The binder covers a surface made mostly of loops, with a few strand residues, on the bulb-type lectin domain of At1g61610, a putative G-type lectin S-receptor-like serine/threonine-protein kinase from Arabidopsis thaliana. The surface mixes charged, polar and hydrophobic side chains.

Target sequence: SNSFTRNHTIREGDSLISEDESFELGFFTPKNSTLRYVGIWYKNIEPQTVVWVANREKPLLDHKGALKIADDGNLVIVNGQNETIWSTNVEPESNNTVAVLFKTGDLVLCSDSDRRKWYWES

The binder is a nanobody (VHH) of 118 residues, with this starting sequence: EVQLVESGGGLVQPGRSLTLSCAASGFTVSNYVMGWYRQAPGKQRELVAAIVFTTAEVADSVKGRFTISRDNAKNSIYLQMNSLRPEDTALYYCARLPDVDEDQSSVWGQGTQVTVSS

Here is the predicted structure of the unmutated complex.
């Protein structure tokens, strides 16, 4: 799947995959680290080559994080205590939003009813 | 020469407090992701706290009891440990961690022992 809405949560072991299977969004730990991040990487390239990182300035300390759409429609990362550590911090016209991973490697938060209405992009 | 030197460990009674110090040389602590780890006998080393820029985080197991801080003038980081429990007994390590897109090894200190026992 290349998108998700408020009805879904991306956790450890889950991912989004772009329609052409070029890019993957999920949780990872950098080589030689123990810290946990959400990012986008080339799906079929070894070694893992990350092109974008969400929570670079506020890493997760464990594997209990989740990526989800909050009640206000923002895309957020929460820790194991459900505290928000990263957010798109936008004001969508409605909380009916969808996160979409495009084949360009861009992650976009847009209106689910009109996917041409982009609220945020990576 | 990059070095990390921990101090402040010891034997304390349950419920007491300790402050661990980590003095860094050969680099500036404020430019790096810094963390405290601990390893109890027979267990894997676990992350206890990390500090990145102005953001400090602690592990769930010590939240509300432990605090990480940084003193740039002394080029040091600290771990304040309050309400210590016997399960906090471990060898505590200071570490410099690589950034997300850097292919570098972590730098570790030698560790300081904390023992919580009656």
């Amino acid at each position: 799947s290349n998108s998700f809405t408020r009805n879904h949560t991306i956790r450890e072991g889950d991912s989004l995959i772009s329609e052409d299977e070029s890019f993957e969004l999920g949780f990872f730990t950098p080589k030689n680290s123990t810290l946990r991040y959400v990012g986008i990487w080339y799906k079929n390239i070894e070694p893992q080559t990350v092109v974008w990182v969400a929570n670079r300035e506020k890493p997760l300390l464990d594997h209990k994080g989740a990526l989800k759409i909050a009640d206000d429609g923002n895309l957020v990362i929460v820790n194991g205590q459900n505290e928000t550590i990263w957010s798109t911090n936008v004001e969508p016209e409605s909380n009916n939003t969808v996160a979409v991973l495009f084949k360009t490697g861009d992650l976009v938060l847009c209106s689910d009813s009109d996917r041409r209405k982009w609220y945020w992009e990576s | 020469e990059v070095q990390l030197v921990e101090s402040g460990g010891g034997l304390v009674q349950p419920g007491r407090s300790l402050t661990l110090s980590c003095a860094a040389s050969g680099f500036t602590v404020s430019n790096y992701v810094m963390g405290w780890y601990r390893q109890a006998p027979g267990k894997q080393r676990e992350l206890v706290a990390a500090i990145v820029f102005t953001t400090a985080e602690v592990a769930d197991s010590v939240k509300g009891r432990f605090t990480i801080s940084r003193d740039n003038a002394k080029n040091s980081i600290y771990l304040q440990m309050n309400s210590l429990r016997p399960e906090d007994t471990a060898l505590y390590y200071c570490a410099r961690l690589p950034d997300v897109d850097e292919d570098q090894s972590s730098v570790w200190g030698q560790g300081t022992q904390v023992t919580v026992s009656s």

Residues are numbered sequentially along each chain, not by an antibody scheme. All structures and binding effects here are computed, and none is measured. Each mutant carries replacements in the binder and is compared with the running best, initially the starting design.

## Mutant 1

Problem: Binder Val33 in CDR1 grazes target Leu35, and Ser105 in CDR3 grazes target Asn32. What do Val33Tyr and Ser105Asn do together?

Solution: The pair is predicted to impair binding and is dropped. No reliable bound arrangement emerges. The tyrosine may crowd the interface, but neither replacement is tested alone.

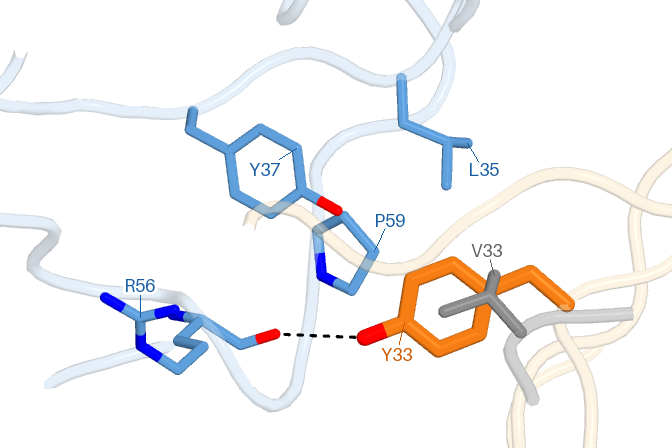
Val33Tyr, with the old side chain gray, the new one orange, and target Leu35, Tyr37, Arg56 and Pro59 blue. The close-ups each come from a single predicted structure, whose polar contacts are dashed; the discussion ignores those that don't recur across predictions.

## Mutant 2

Problem: Binder Glu57 in CDR2 lies against target Lys58 and Leu61, forming a salt bridge with the lysine. How does Glu57Tyr fare?

Solution: It is predicted to impair binding, so glutamate stays. The complex cannot be modelled with confidence. Tyrosine gives up the charge, and its rigid ring may fit too poorly to compensate.

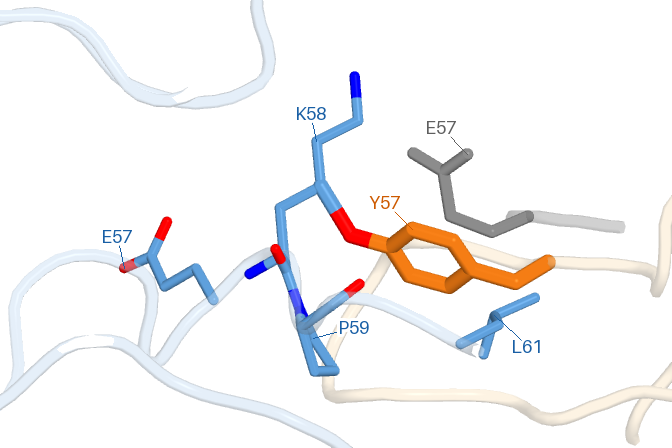
Binder Glu57Tyr with target Glu57, Lys58, Pro59 and Leu61.

## Mutant 3

Problem: Binder Val100 in CDR3 sits against a largely hydrophobic patch of target Phe28, Pro30, Tyr37, Val53 and Arg56. What follows from Val100Ile?

Solution: Predicted binding is about the same, and valine is retained. Isoleucine meets the same residues, suggesting room for an extra carbon but little reward. Elsewhere, binder Asp60 gains a hydrogen bond to target Gln81, while binder Glu57 loses its packing and salt bridge with target Lys58.

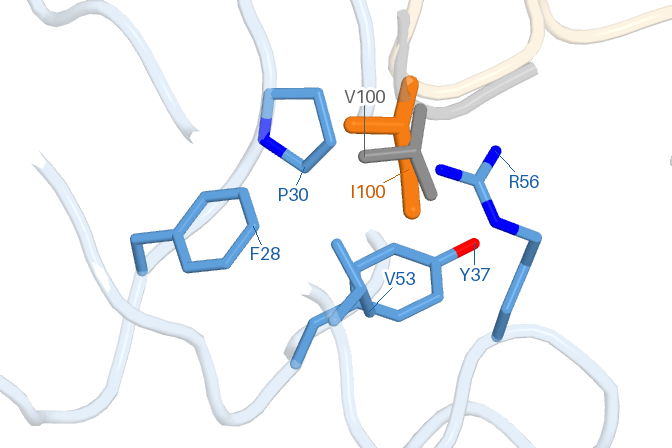
Val100Ile with target Phe28, Pro30, Tyr37, Val53 and Arg56.

## Mutant 4

Problem: Binder Val100 has aromatic neighbours in target Phe28 and Tyr37. What happens when Val100Phe adds another ring?

Solution: This replacement is predicted to impair binding and is set aside. The binder's placement becomes uncertain. Since isoleucine is tolerated, phenylalanine probably exceeds the space available or has an unsuitable shape.

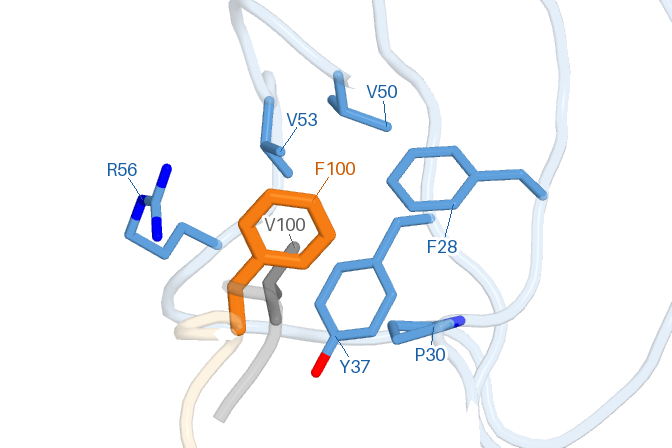
Val100Phe with target Phe28, Pro30, Tyr37, Val50, Val53 and Arg56.

## Mutant 5

Problem: Binder Asp99 in CDR3 forms a salt bridge with target Arg56. What is the effect of Asp99Gln, which removes the charge?

Solution: Predicted binding hardly changes, and the running best stands. Glutamine finds no lasting partner. Binder Glu57 and Asp60 gain hydrogen bonds to target Asn79 and Gln81, respectively, though that glutamate also nears the like-charged target Glu83. Packing is lost between binder Tyr37 and target Thr34, and between binder Val52 and target Glu57 and Pro59. The bridge seems dispensable, perhaps because binder Asp101 also pairs with the arginine.

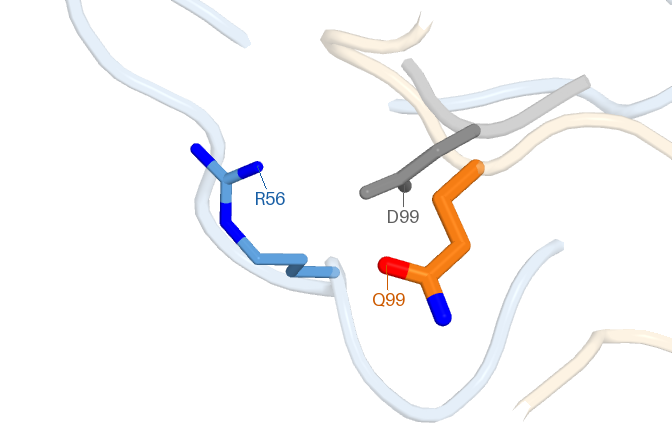
Asp99Gln with target Arg56.

## Mutant 6

Problem: In the binder's CDR2, Thr55 rests on target Lys58 and Ala59 brushes target Leu61. How do Thr55Glu and Ala59Tyr affect binding?

Solution: Together they are predicted to impair binding, and neither is kept. There is no dependable model of the contacts. Glutamate should suit a nearby lysine, so tyrosine's bulk is a plausible but unproven cause.

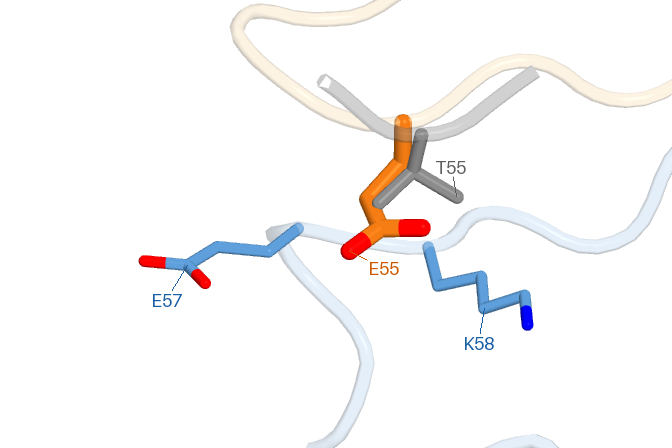
Thr55Glu with target Glu57 and Lys58.

## Mutant 7

Problem: Binder Glu57 pairs with target Lys58 and touches target Leu61, while Ser106 in CDR3 hydrogen-bonds to the backbone of target Asn32. What comes of Glu57Met with Ser106Met?

Solution: This mutant is predicted to improve binding and becomes the running best. Met57 lies along target Lys58, Pro59 and Leu61, while Met106 only skims target Asn32. Binder Asp60 trades its salt bridge with target Lys64 for a hydrogen bond to target Gln81, and binder Val100 leaves target Arg56. Flexible hydrophobic packing at position 57 may outweigh the lost polar contacts, though the credit belongs to the pair.

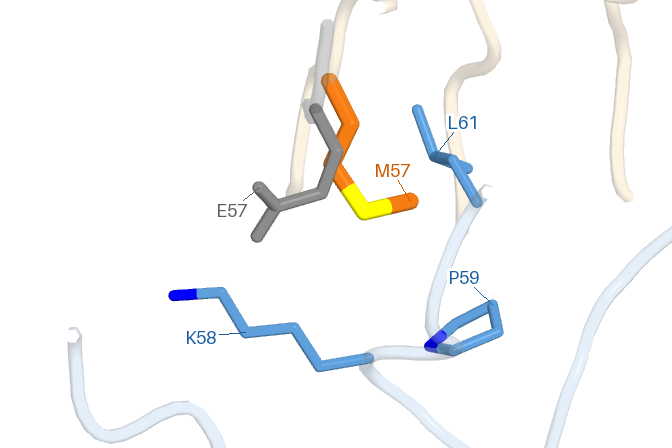
Binder Glu57Met with target Lys58, Pro59 and Leu61.

## Mutant 8

Problem: Binder Leu97 in CDR3 contacts target Leu35. What does Leu97Ile, a change of shape at equal size, do?

Solution: It is predicted to improve binding and is carried forward. Ile97 reaches target Ser33 as well as Leu35, and binder Val100 gains packing against target Val53 and Arg56. Branching nearer the backbone may fit this target loop more closely and help seat CDR3.

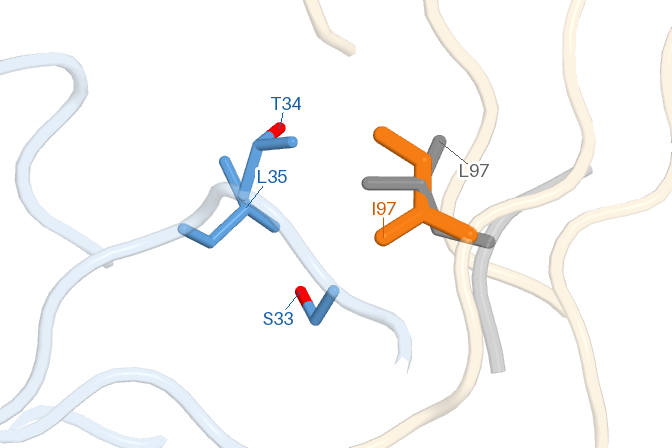
Leu97Ile with target Ser33, Thr34 and Leu35.

## Mutant 9

Problem: Binder Thr55 touches target Lys58. In CDR3, Asp101 forms a salt bridge with target Arg56, and Gln104 a backbone hydrogen bond to target Asn32. What results from Thr55Glu, Asp101Gln and Gln104Thr?

Solution: Binding is predicted to stay about level, so none is adopted. Glu55 adds a salt bridge to target Lys58, Gln101 scarcely reaches target Arg56, and Thr104 preserves the backbone bond. The bridge gained may offset the bridge lost.

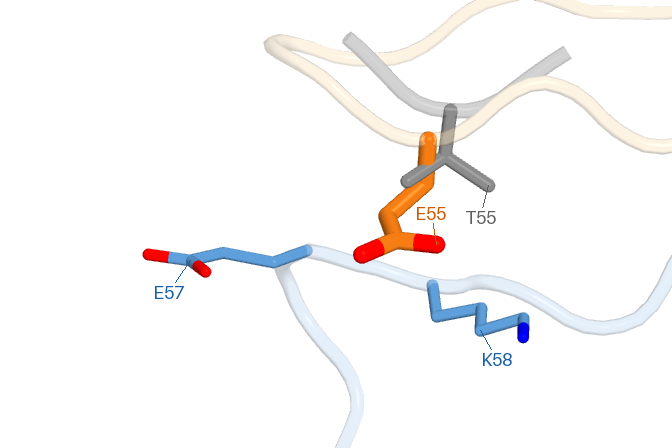
Thr55Glu with target Glu57 and Lys58.

## Mutant 10

Problem: Binder Ser105 makes only glancing contact with target Asn32. Does adding a charge through Ser105Asp matter?

Solution: Little change in binding is predicted, and serine stays. Aspartate remains just as peripheral, which may explain the indifference. Binder Asp60 regains its salt bridge with target Lys64, while binder Pro98 loses its packing against target Asn32.

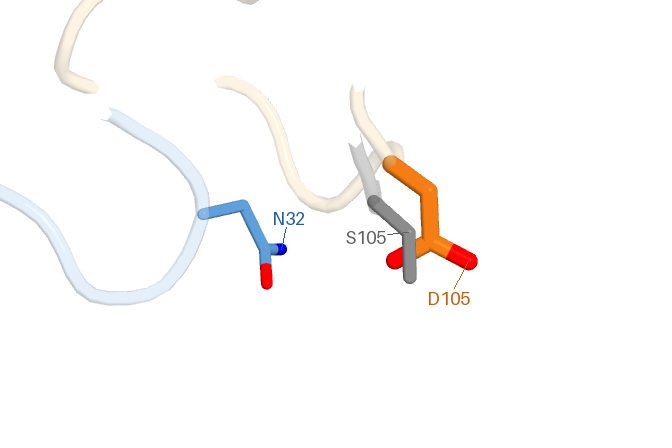
Ser105Asp with target Asn32.

## Mutant 11

Problem: Binder Met57 lies across target Lys58, Pro59 and Leu61. How does Met57Ile compare?

Solution: Isoleucine is predicted to impair binding, so methionine remains. It touches the same residues, so local contacts do not explain the result. Farther away, binder Val100 parts from target Arg56, and binder Gln104 loses its backbone bond to target Asn32. The shorter, branched side chain may shift how the whole binder sits.

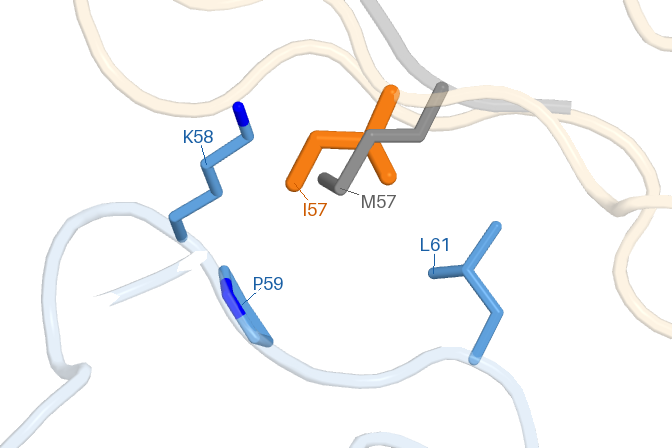
Met57Ile with target Lys58, Pro59 and Leu61.

## Mutant 12

Problem: Binder Asp99 pairs with target Arg56, binder Val100 occupies the hydrophobic patch, and binder Met106 brushes target Asn32 and Ser33. What do Asp99Pro, Val100Phe and Met106Pro do together?

Solution: They are predicted to impair binding severely and are discarded. No trustworthy bound structure results. Phenylalanine is already unfavorable alone, and the prolines may also distort CDR3 by restricting its backbone.

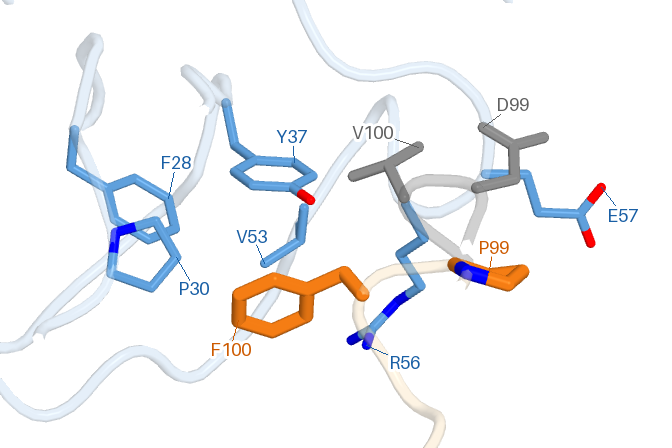
Val100Phe and Asp99Pro, with the old binder laid onto the new pose, beside target Phe28, Pro30, Tyr37, Val53, Arg56 and Glu57.

## Mutant 13

Problem: Binder Val58 in CDR2 lightly touches target Leu61. Binder Gln104 makes a backbone hydrogen bond to target Asn32, which binder Ser105 grazes. How do Val58Ser, Gln104Asp and Ser105Pro fare?

Solution: The combination is predicted to improve binding, and all three enter the running best. Ser58 and Pro105 remain marginal contacts, and Asp104 keeps the backbone bond. Binder Asp103 gains its own backbone bond to target Asn32, while binder Val100 loses contact with target Arg56. Proline may steady a favorable loop shape, but no replacement is isolated.

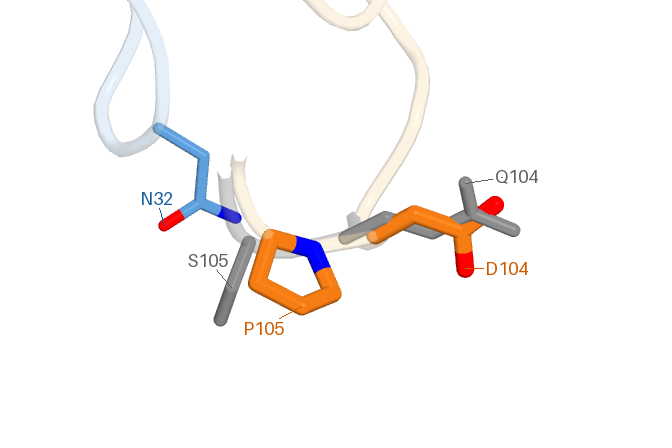
Gln104Asp and Ser105Pro with target Asn32.

## Mutant 14

Problem: Binder Met106 sits at the fringe of target Asn32 and Ser33. What is the effect of Met106Ile?

Solution: Predicted binding is essentially unchanged, and methionine is kept. Ile106 settles against target Asn32 and binder Val100 regains target Arg56, but binder Asp104 loses its backbone bond to the asparagine. These changes may cancel.

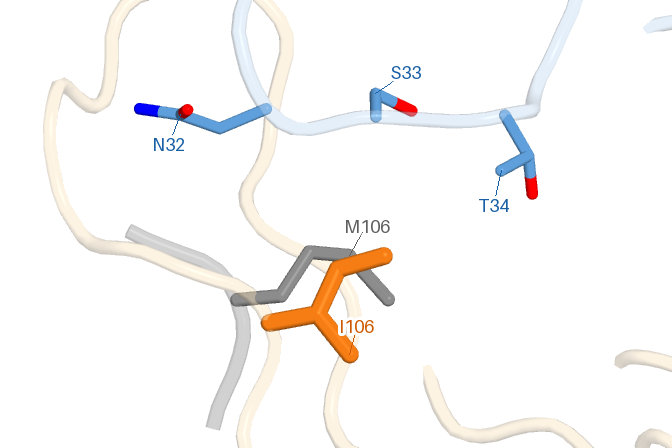
Met106Ile with target Asn32, Ser33 and Thr34.

## Mutant 15

Problem: Binder Phe53 in CDR2 leans on target Glu57. What happens when Phe53Gly removes the side chain?

Solution: The replacement is predicted to improve binding slightly and is kept. Glycine makes no persistent target contact, so contacts do not explain the gain. A hydrophobic ring may be a poor neighbour for glutamate, or glycine may let CDR2 relax.

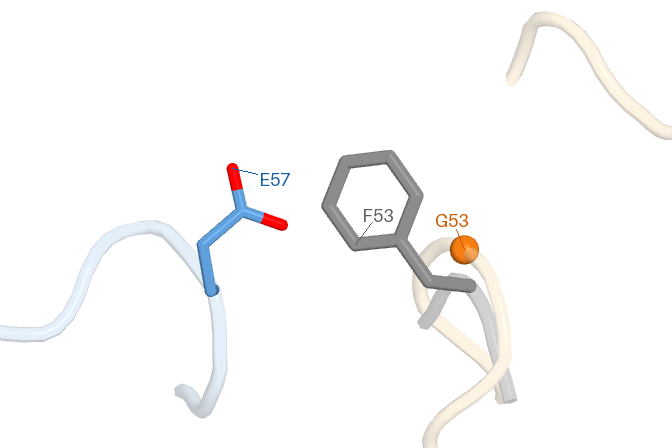
Phe53Gly with target Glu57.

## What the predictions favor

The overall best is mutant 15, carrying Phe53Gly, Glu57Met, Val58Ser, Leu97Ile, Gln104Asp, Ser105Pro and Ser106Met. Together these are predicted to improve binding greatly over the start, with moderate confidence in the modelled interface.

Final sequence: EVQLVESGGGLVQPGRSLTLSCAASGFTVSNYVMGWYRQAPGKQRELVAAIVGTTAMSADSVKGRFTISRDNAKNSIYLQMNSLRPEDTALYYCARIPDVDEDDPMVWGQGTQVTVSS

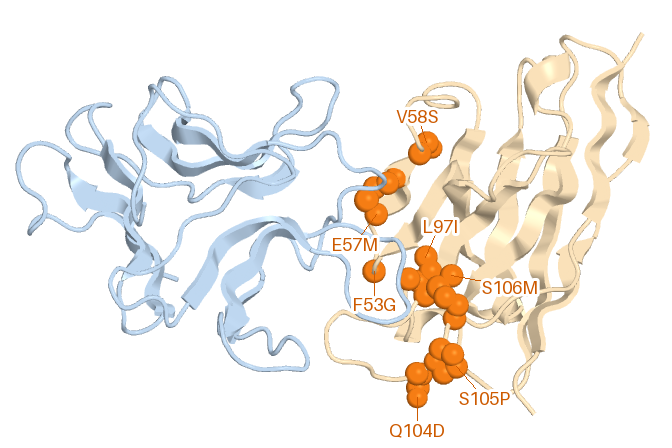
The final complex, with the target pale blue, the binder pale orange, and side chains that differ from the start as orange spheres.

In CDR3, the predictions favor compact, branched hydrophobic side chains: isoleucine at 97 against target Ser33 and Leu35, and valine or isoleucine at 100 against target Phe28, Pro30, Tyr37 and Val53. Target Asn32 takes backbone hydrogen bonds from binder positions 103 and 104 and packing from binder Pro98 and Met106, while binder Asp101 pairs with target Arg56.

In CDR2, they favor flexible methionine at 57 along target Lys58, Pro59 and Leu61, supported by binder Val52 and Thr55, with no ring needed at 53. The framework completes the interface, with Tyr37 on target Thr34, Leu47 on target Leu61, and Lys63 on target Gln81 and Glu83.

The predictions argue against phenylalanine at binder position 100 and tyrosine or isoleucine at 57. Tyrosine at 33 or 59 and proline at 99 or 106 are suspect, though seen only in combinations. Overall, side-chain fit and loop shape appear to matter more here than keeping every salt bridge.